A binder for this site had to satisfy several kinds of chemistry at once: an exposed hydrophobic patch, loops crowded with arginines and acidic residues, and stretches of backbone open to hydrogen bonding. The target was an isochorismatase hydrolase from Alphaproteobacteria, and its partner a 92-residue minibinder. All the structures and outcomes here were computed rather than measured, and real binding may differ.

Target sequence: MPTLVLVDMQKEYVANARALALTDTEQALANCRLALAHARSARIPVVFVRWQGISPFFNPATPFSGWIEGFEPTRDDAVFERSRPSCYASGMFADMMAYAGNHIVLAGFAGEAACLATAIDAFHRGQRITFLEDASASHGLGEFDAFEVHGVISRIVELYGDVCSTHSWIASTAIDRPARYEQRL

Starting binder: SDFIVQSVDDLPPFKSDSDEEVERKINISVFYIMKDQNYVSRLTKKLLNNFDKLSEEEREKIKKDVKETLEEIKEYEEALLELLEEYIKRKQ

Modelled complex:
Amino acid sequence: MPTLVLVDMQKEYVANARALALTDTEQALANCRLALAHARSARIPVVFVRWQGISPFFNPATPFSGWIEGFEPTRDDAVFERSRPSCYASGMFADMMAYAGNHIVLAGFAGEAACLATAIDAFHRGQRITFLEDASASHGLGEFDAFEVHGVISRIVELYGDVCSTHSWIASTAIDRPARYEQRL
Amino acid sequence: SDFIVQSVDDLPPFKSDSDEEVERKINISVFYIMKDQNYVSRLTKKLLNNFDKLSEEEREKIKKDVKETLEEIKEYEEALLELLEEYIKRKQ
Repeated sequence: MPTLVLVDMQKEYVANARALALTDTEQALANCRLALAHARSARIPVVFVRWQGISPFFNPATPFSGWIEGFEPTRDDAVFERSRPSCYASGMFADMMAYAGNHIVLAGFAGEAACLATAIDAFHRGQRITFLEDASASHGLGEFDAFEVHGVISRIVELYGDVCSTHSWIASTAIDRPARYEQRL
Repeated sequence: SDFIVQSVDDLPPFKSDSDEEVERKINISVFYIMKDQNYVSRLTKKLLNNFDKLSEEEREKIKKDVKETLEEIKEYEEALLELLEEYIKRKQ
């Protein structure tokens, strides 16, 4: 069973004038919305993981730690917090994913940070990872712009798992509900 | 009810379930128990951390939502026990 993991869908990454704001997130957010809507429709479990810690960034005393509009967890979702890049820094997240059929479908922010760290960690834990590269974005690093960085980290994630477009993932997880003729034990 | 098994191949062990399907359903039952416990925890923290900011109507909604979610957990726990019994039986 795949689980859609939406990482750090927080206002800190998209709010004007924030030092950690990502450039050009419009397409990534649209793809995150498509992935989320598909997961709801296909009854694929959704997990939100957010950054929370003592820092000027992602600080719970500010509005910037809050969820991006349209990415508020519902009663059907699990929510985990951590203060290190990998989602597996949450022990409860790691425990829950051990029962999920060992397949993490990863979207959200930032590609070079939480996404890369989580993908590597998932691989070392024997979990299958699928990264939705167009449902994510990265920061520029030094002389490398955001687009270049995101391309490189996406190719690095291929060393540990699958990387695909959001539309390809949606097509590959179309609902299949076999007819049931059952006698309960 | 919409709560229990409509999305997970109607969980209880069935005669047609393979040994692998019974094991898969055990793992899924534990997964959904954990998911629902996560939600109960979040609602409980919301109430405790924001009591004076919440209206009486909002407090009552939290209570209702927790009750419904705890009922859902109970049903997954009952399914898990049936699945575990069947799994053990098949190993004998």

In the starting model, the binder's first helix laid Phe31 and Met34 against target Met96 and Tyr99, while its Lys35, Asn38 and Arg42 hydrogen-bonded to the target backbone between Thr74 and Val79. The second helix met target Arg75 with Asp65, Glu68 and Thr69. The binder's long N-terminal loop ran alongside the target's C-terminal tail.

The first design carried Lys15→Arg/Arg42→Glu, and its predicted hold on the target was far looser than the starting binder's. Binder Arg42 had hydrogen-bonded to the backbone of target Thr74 and Asp77. Glutamate cannot donate such bonds, and it also sat near the like charge of target Glu81. In the binder's loop, Arg15 lost the backbone pairing that lysine had made with target Gln183. Either mutation could have been responsible, and the starting binder remained the working design.

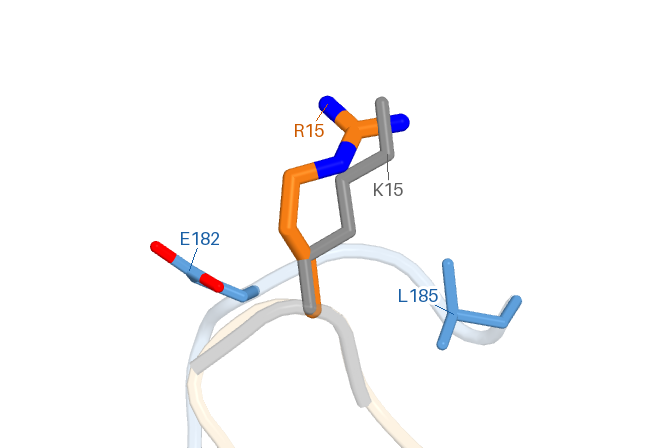
Lys15→Arg near target Glu182 and Leu185, with the old side chain in gray, the new one in orange and target residues in blue. The close-ups each come from a single predicted structure, whose polar contacts are dashed; the text counts only contacts that most of the models share.

Against the working design, Asp2→Glu/Asn27→Lys/Tyr32→Phe gave stronger predicted binding. Binder Asp2 had lacked a steady partner, whereas glutamate, one methylene longer, lay against target Pro2, hydrogen-bonded to His103 and formed a salt bridge with Arg128. Nearby, binder Ile4 and Gln6 settled onto target residues Ala42 to Ile44. On the first helix, Phe32 rested on target Met1 and Pro45, which tyrosine had only brushed, while Lys27 eased away from target Tyr99. The credit could not be divided, and all three mutations entered the working design.

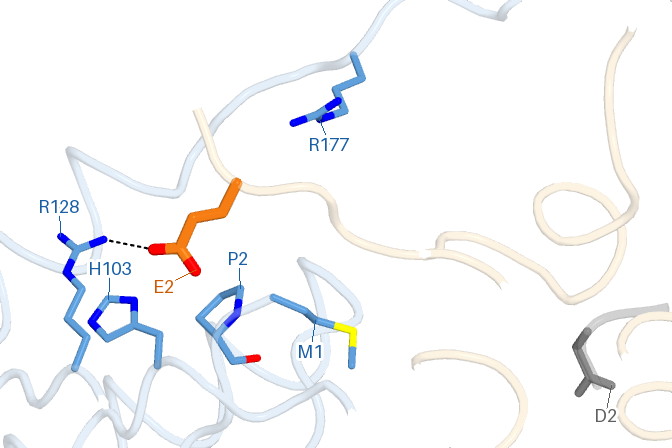
Asp2→Glu with target Met1, Pro2, His103, Arg128 and Arg177.

With Phe32→Leu/Tyr39→Phe/Glu86→Lys in the binder, the complex was predicted to be much less stable. Leu32 did not keep the ring's contact with target Met1 and Pro45, and Lys86, on the second helix, left target Leu185. Phe39 still lay against target Arg75, but binder Glu2 lost its partners. The working design stayed as it was.

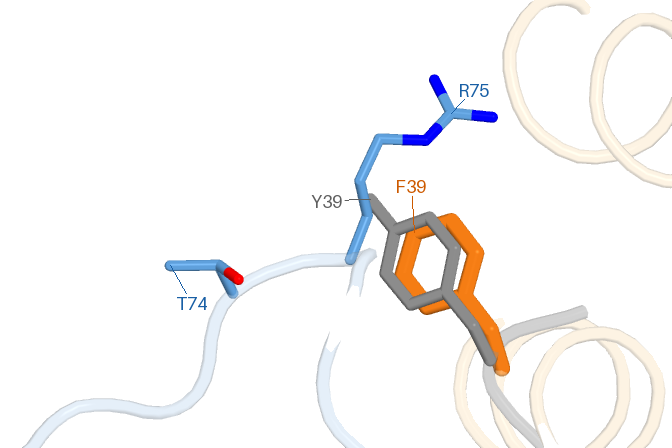
Tyr39→Phe beside target Thr74 and Arg75.

The binder with Gln6→Arg/Phe14→Leu was expected to bind far less avidly than the working design. Its Phe14 had spread across the target's tail, from Arg180 to Arg184, whereas leucine merely grazed Arg180, and the backbone bond from neighbouring binder Lys15 disappeared. Arg6 gave up glutamine's hydrogen bond to the backbone of target Ala42 and brought a positive charge toward target Arg43. The loop seemed to have loosened at both places.

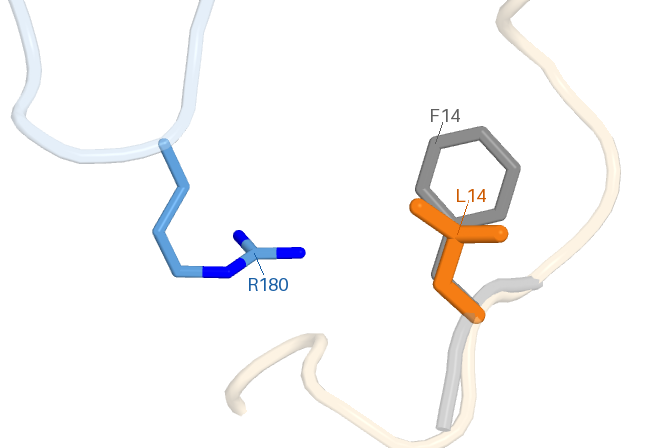
Phe14→Leu with target Arg180.

Making Tyr39→Met/Glu86→Phe sent predicted binding sharply down. Methionine still touched target Arg75, but Phe86 found no steady contact, although target Leu185 might have seemed a natural partner for a hydrophobic ring. The binder shifted on the target and its Glu2 came away, a larger rearrangement than the local changes readily explained.

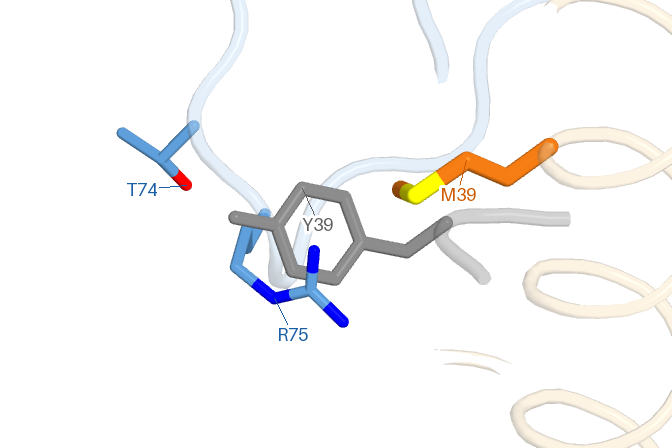
Tyr39→Met beside target Thr74 and Arg75.

Under Gln6→Asp/Phe14→Lys/Tyr39→Glu, modelled binding was severely impaired. None of the new side chains held the target steadily, so these positions no longer engaged target Ala42, the tail or Arg75, and the binder moved. Glutamate might have been expected to pair with that arginine, but an opposite charge did not reproduce the contact of the tyrosine ring here.

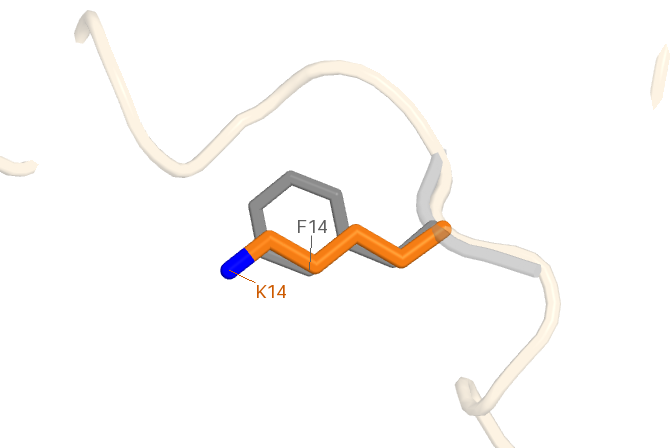
Phe14→Lys, with no target residue near enough to be drawn.

Judged against the working design, the predicted hold of Ile4→Val/Pro12→Asp was neither firmer nor looser. The shorter valine kept target Pro2 and Arg43 but no longer reached Ile44. Asp12 stayed against target Arg184 and added a salt bridge to it, while binder Pro13 lost its packing against target Leu185. Small gains and losses in the loop may have cancelled, and neither mutation was carried forward.

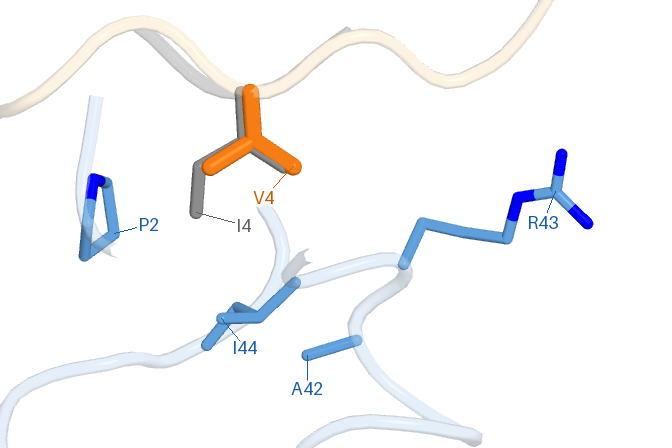
Ile4→Val among target Pro2, Ala42, Arg43 and Ile44.

Glu2→Val/Glu68→Tyr came out far weaker than the working design in predicted binding. Valine had no means of keeping the polar bonds to target His103 and Arg128, and lay against target Thr173 as the binder shifted. On the second helix, Tyr68 replaced a salt bridge to target Arg75 with simple packing. Each mutation took a carboxylate away from a target arginine, which probably contributed to the loss.

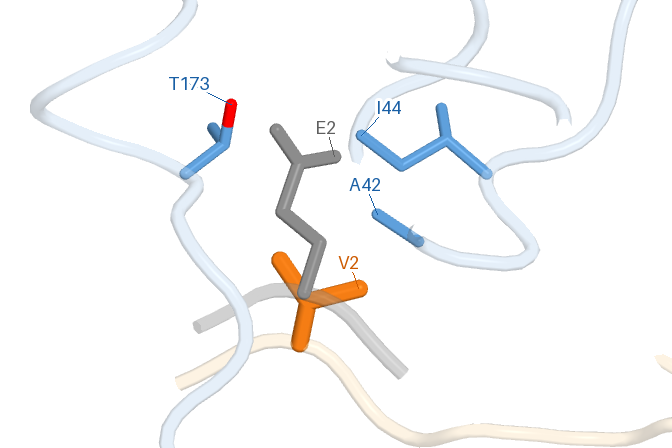
Glu2→Val with target Ala42, Ile44 and Thr173.

When the binder acquired Ser1→Glu/Tyr39→Gln, the modelled complex became much less stable. Its Ser1 had made no lasting contact, and glutamate only skimmed target Arg177. Gln39 lost tyrosine's packing against target Arg75, the binder changed position, and its Glu2 was dislodged. Losing the ring was a plausible cause, although the added charge beside Glu2 could also have mattered.

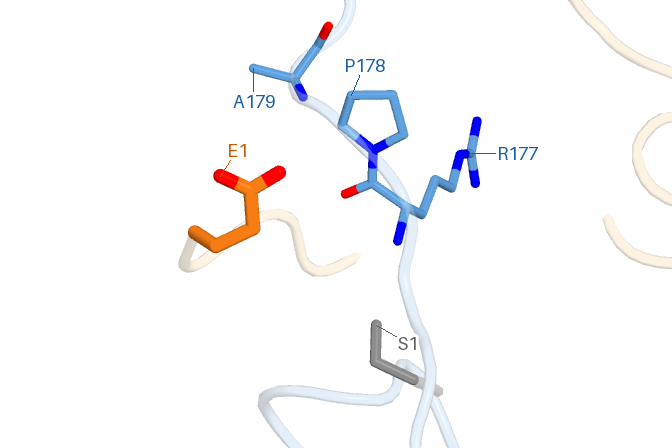
Ser1→Glu near target Arg177, Pro178 and Ala179.

The design with Glu2→Trp/Phe14→Glu/Thr69→Tyr was predicted to bind far less avidly. Tryptophan touched target Pro2 and Thr173 without replacing the bonds to His103 and Arg128, and Glu14 let go of the target's tail. Tyr69 leaned on target Arg75 where threonine had hydrogen-bonded to it. The binder shifted, and the added bulk apparently made up for none of this.

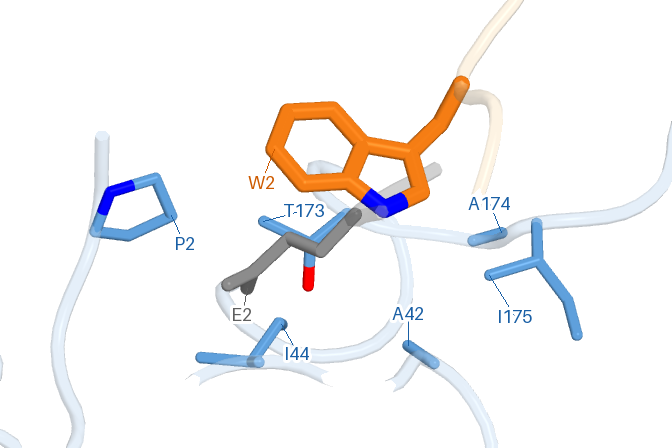
Glu2→Trp with target Pro2, Ala42, Ile44 and Thr173 to Ile175.

With Ser16→Met/Lys35→Tyr/Arg42→Thr, computed binding went down steeply. Tyr35 looked well seated, touching target Pro45, Met96 and Asp76 to Ala78 and hydrogen-bonding to the backbone of Val46 and Asp76. However, Thr42 was too short for arginine's backbone bonds, Met16 lost serine's bond to target Glu182, and binder Thr69 lost its bond to target Arg75. Richer contacts at one position did not rescue the design, and the worth of Tyr35 alone remained unknown.

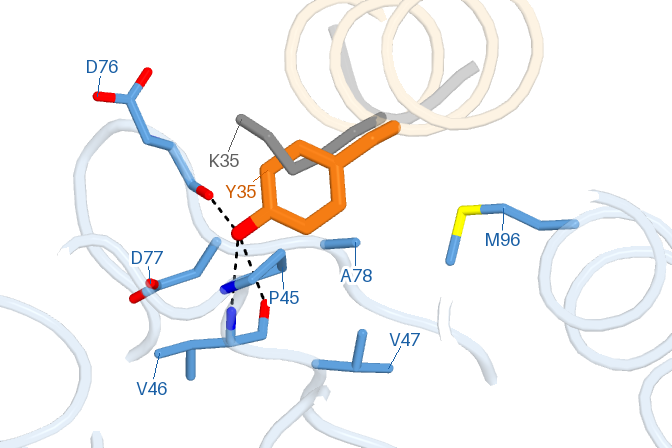
Lys35→Tyr among target Pro45 to Val47, Asp76 to Ala78 and Met96.

Predicted binding under Glu2→Asp/Asp17→Trp/Phe32→Asn was impaired, though less drastically. Shortening binder residue 2 again removed its contacts with target Pro2, His103 and Arg128, suggesting that reach mattered as well as charge. The small, polar Asn32 left target Met1 and Pro45, and the binder shifted. Loop position 17 had no steady partner before or after.

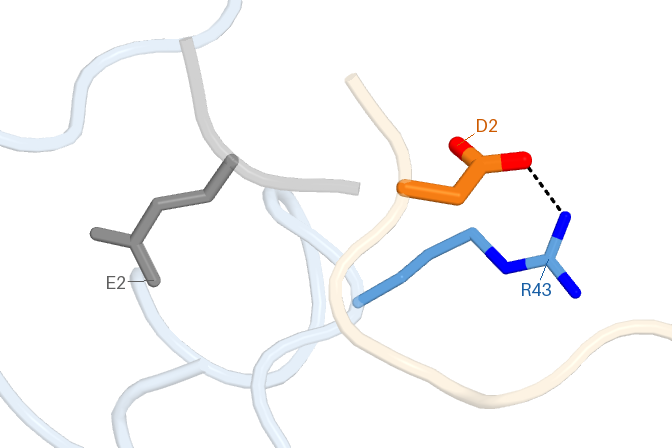
Glu2→Asp with target Arg43.

Judged against the working design, Phe3→Tyr/Ile28→Ala had a firmer predicted hold. The contacts did not explain why. Tyr3, like the phenylalanine before it, only brushed target Met1 and Pro2, and Ala28 gave up a marginal contact between the first helix and target Ala100. Both mutations were taken into the working design.

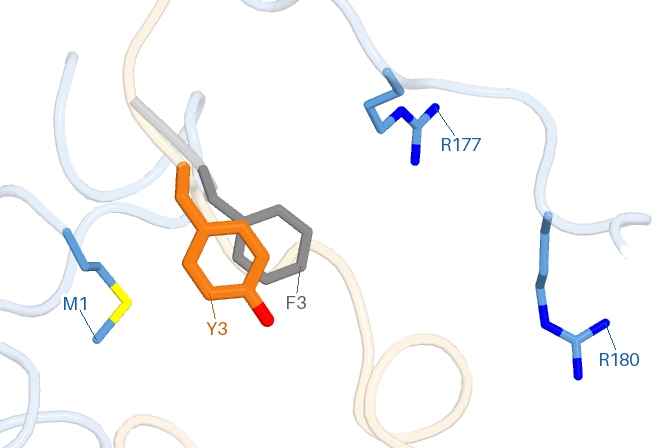
Phe3→Tyr near target Met1, Arg177 and Arg180.

Set against this new working design, Arg42→Ser/Asp65→Asn/Glu82→Leu was far weaker in computed binding. Serine did not reach the backbone of target Thr74 and Asp77, while the two second-helix mutations removed salt bridges to target Arg75 and Arg184. Binder Glu72 picked up a bridge to Arg75, evidently without compensating, and binder Glu2 lost its contacts.

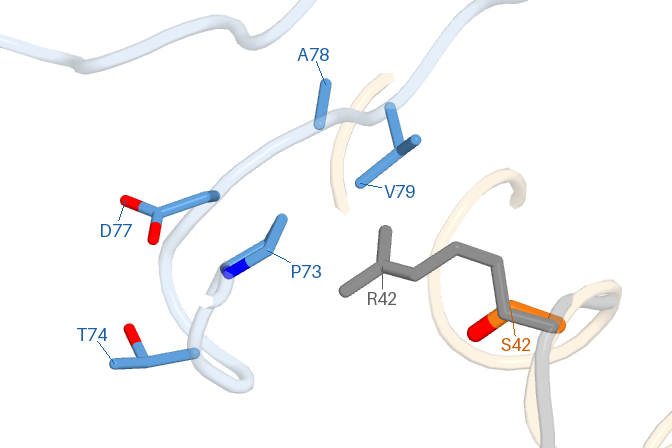
Arg42→Ser facing target Pro73, Thr74 and Asp77 to Val79.

Given Gln6→Arg/Tyr39→Phe, the complex was expected to be much less stable. Binder Gln6 had hydrogen-bonded to target Ala42 and Arg43 and rested against Arg177. Arginine kept only a glancing contact with Arg43, perhaps repelled by these basic neighbours. Phe39 still met target Arg75, but binder Glu2 came loose, as in the earlier design carrying Phe39, so a role for the tyrosine hydroxyl could not be excluded.

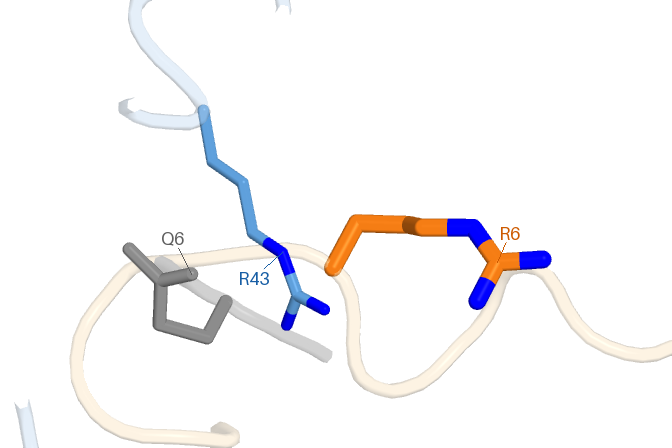
Gln6→Arg beside target Arg43.

The binder with Phe14→Met/Lys35→Glu was predicted to bind far less avidly than the working design. Methionine, although hydrophobic, did not stay on the target's tail, which suggested a need for the broad, flat ring. Glu35 still touched target Asp76 and Met96, but it lost lysine's hydrogen bond to the Asp76 backbone and placed an acid beside an acidic loop. The binder shifted and its Glu2 detached.

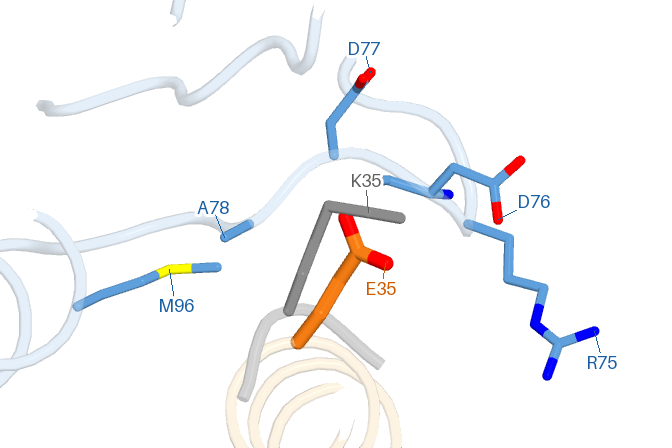
Lys35→Glu with target Arg75 to Ala78 and Met96.

The best design overall therefore carried Asp2→Glu/Phe3→Tyr/Asn27→Lys/Ile28→Ala/Tyr32→Phe. It was predicted to bind better than the starting binder, and its interface was modelled with confidence.

Final binder: SEYIVQSVDDLPPFKSDSDEEVERKIKASVFFIMKDQNYVSRLTKKLLNNFDKLSEEEREKIKKDVKETLEEIKEYEEALLELLEEYIKRKQ

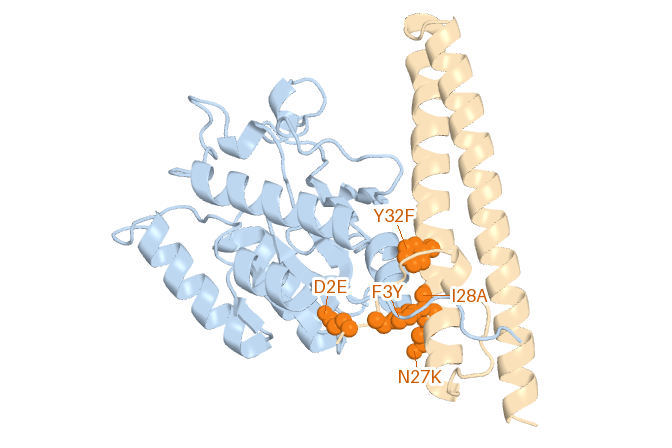
The whole final complex, with the target in pale blue, the binder in pale orange and side chains that differ from the start as orange spheres.

Because the mutations always came in groups, the preferences of single positions remained inferences. On the binder's first helix, the predictions favored a hydrophobic face over target Met1, Pro45, Met96 and Tyr99. Val30, Phe31 and Met34 supplied much of it and were never varied, while phenylalanine at 32 made closer contact than tyrosine, leucine or asparagine. Further along, they favored the long hydrogen-bond donors Lys35 and Arg42, which joined Asn38 in gripping the target backbone. Target Arg75 was best served by binder Tyr39 together with Asp65, Glu68 and Thr69, and the target's tail by keeping binder Glu82 and Glu86.

In the binder's loop, the predictions favored glutamate at 2 to reach target His103 and Arg128, a branched aliphatic residue at 4, glutamine at 6, and phenylalanine at 14 beside the backbone pairing with the tail. They went against designs that shortened or reversed the charge of binder Arg42, replaced its Phe14 or Tyr39, put a charge at position 6, or removed acids paired with target arginines. The predicted gains came from adjusting lightly engaged positions at the edge of the interface while leaving these anchors intact.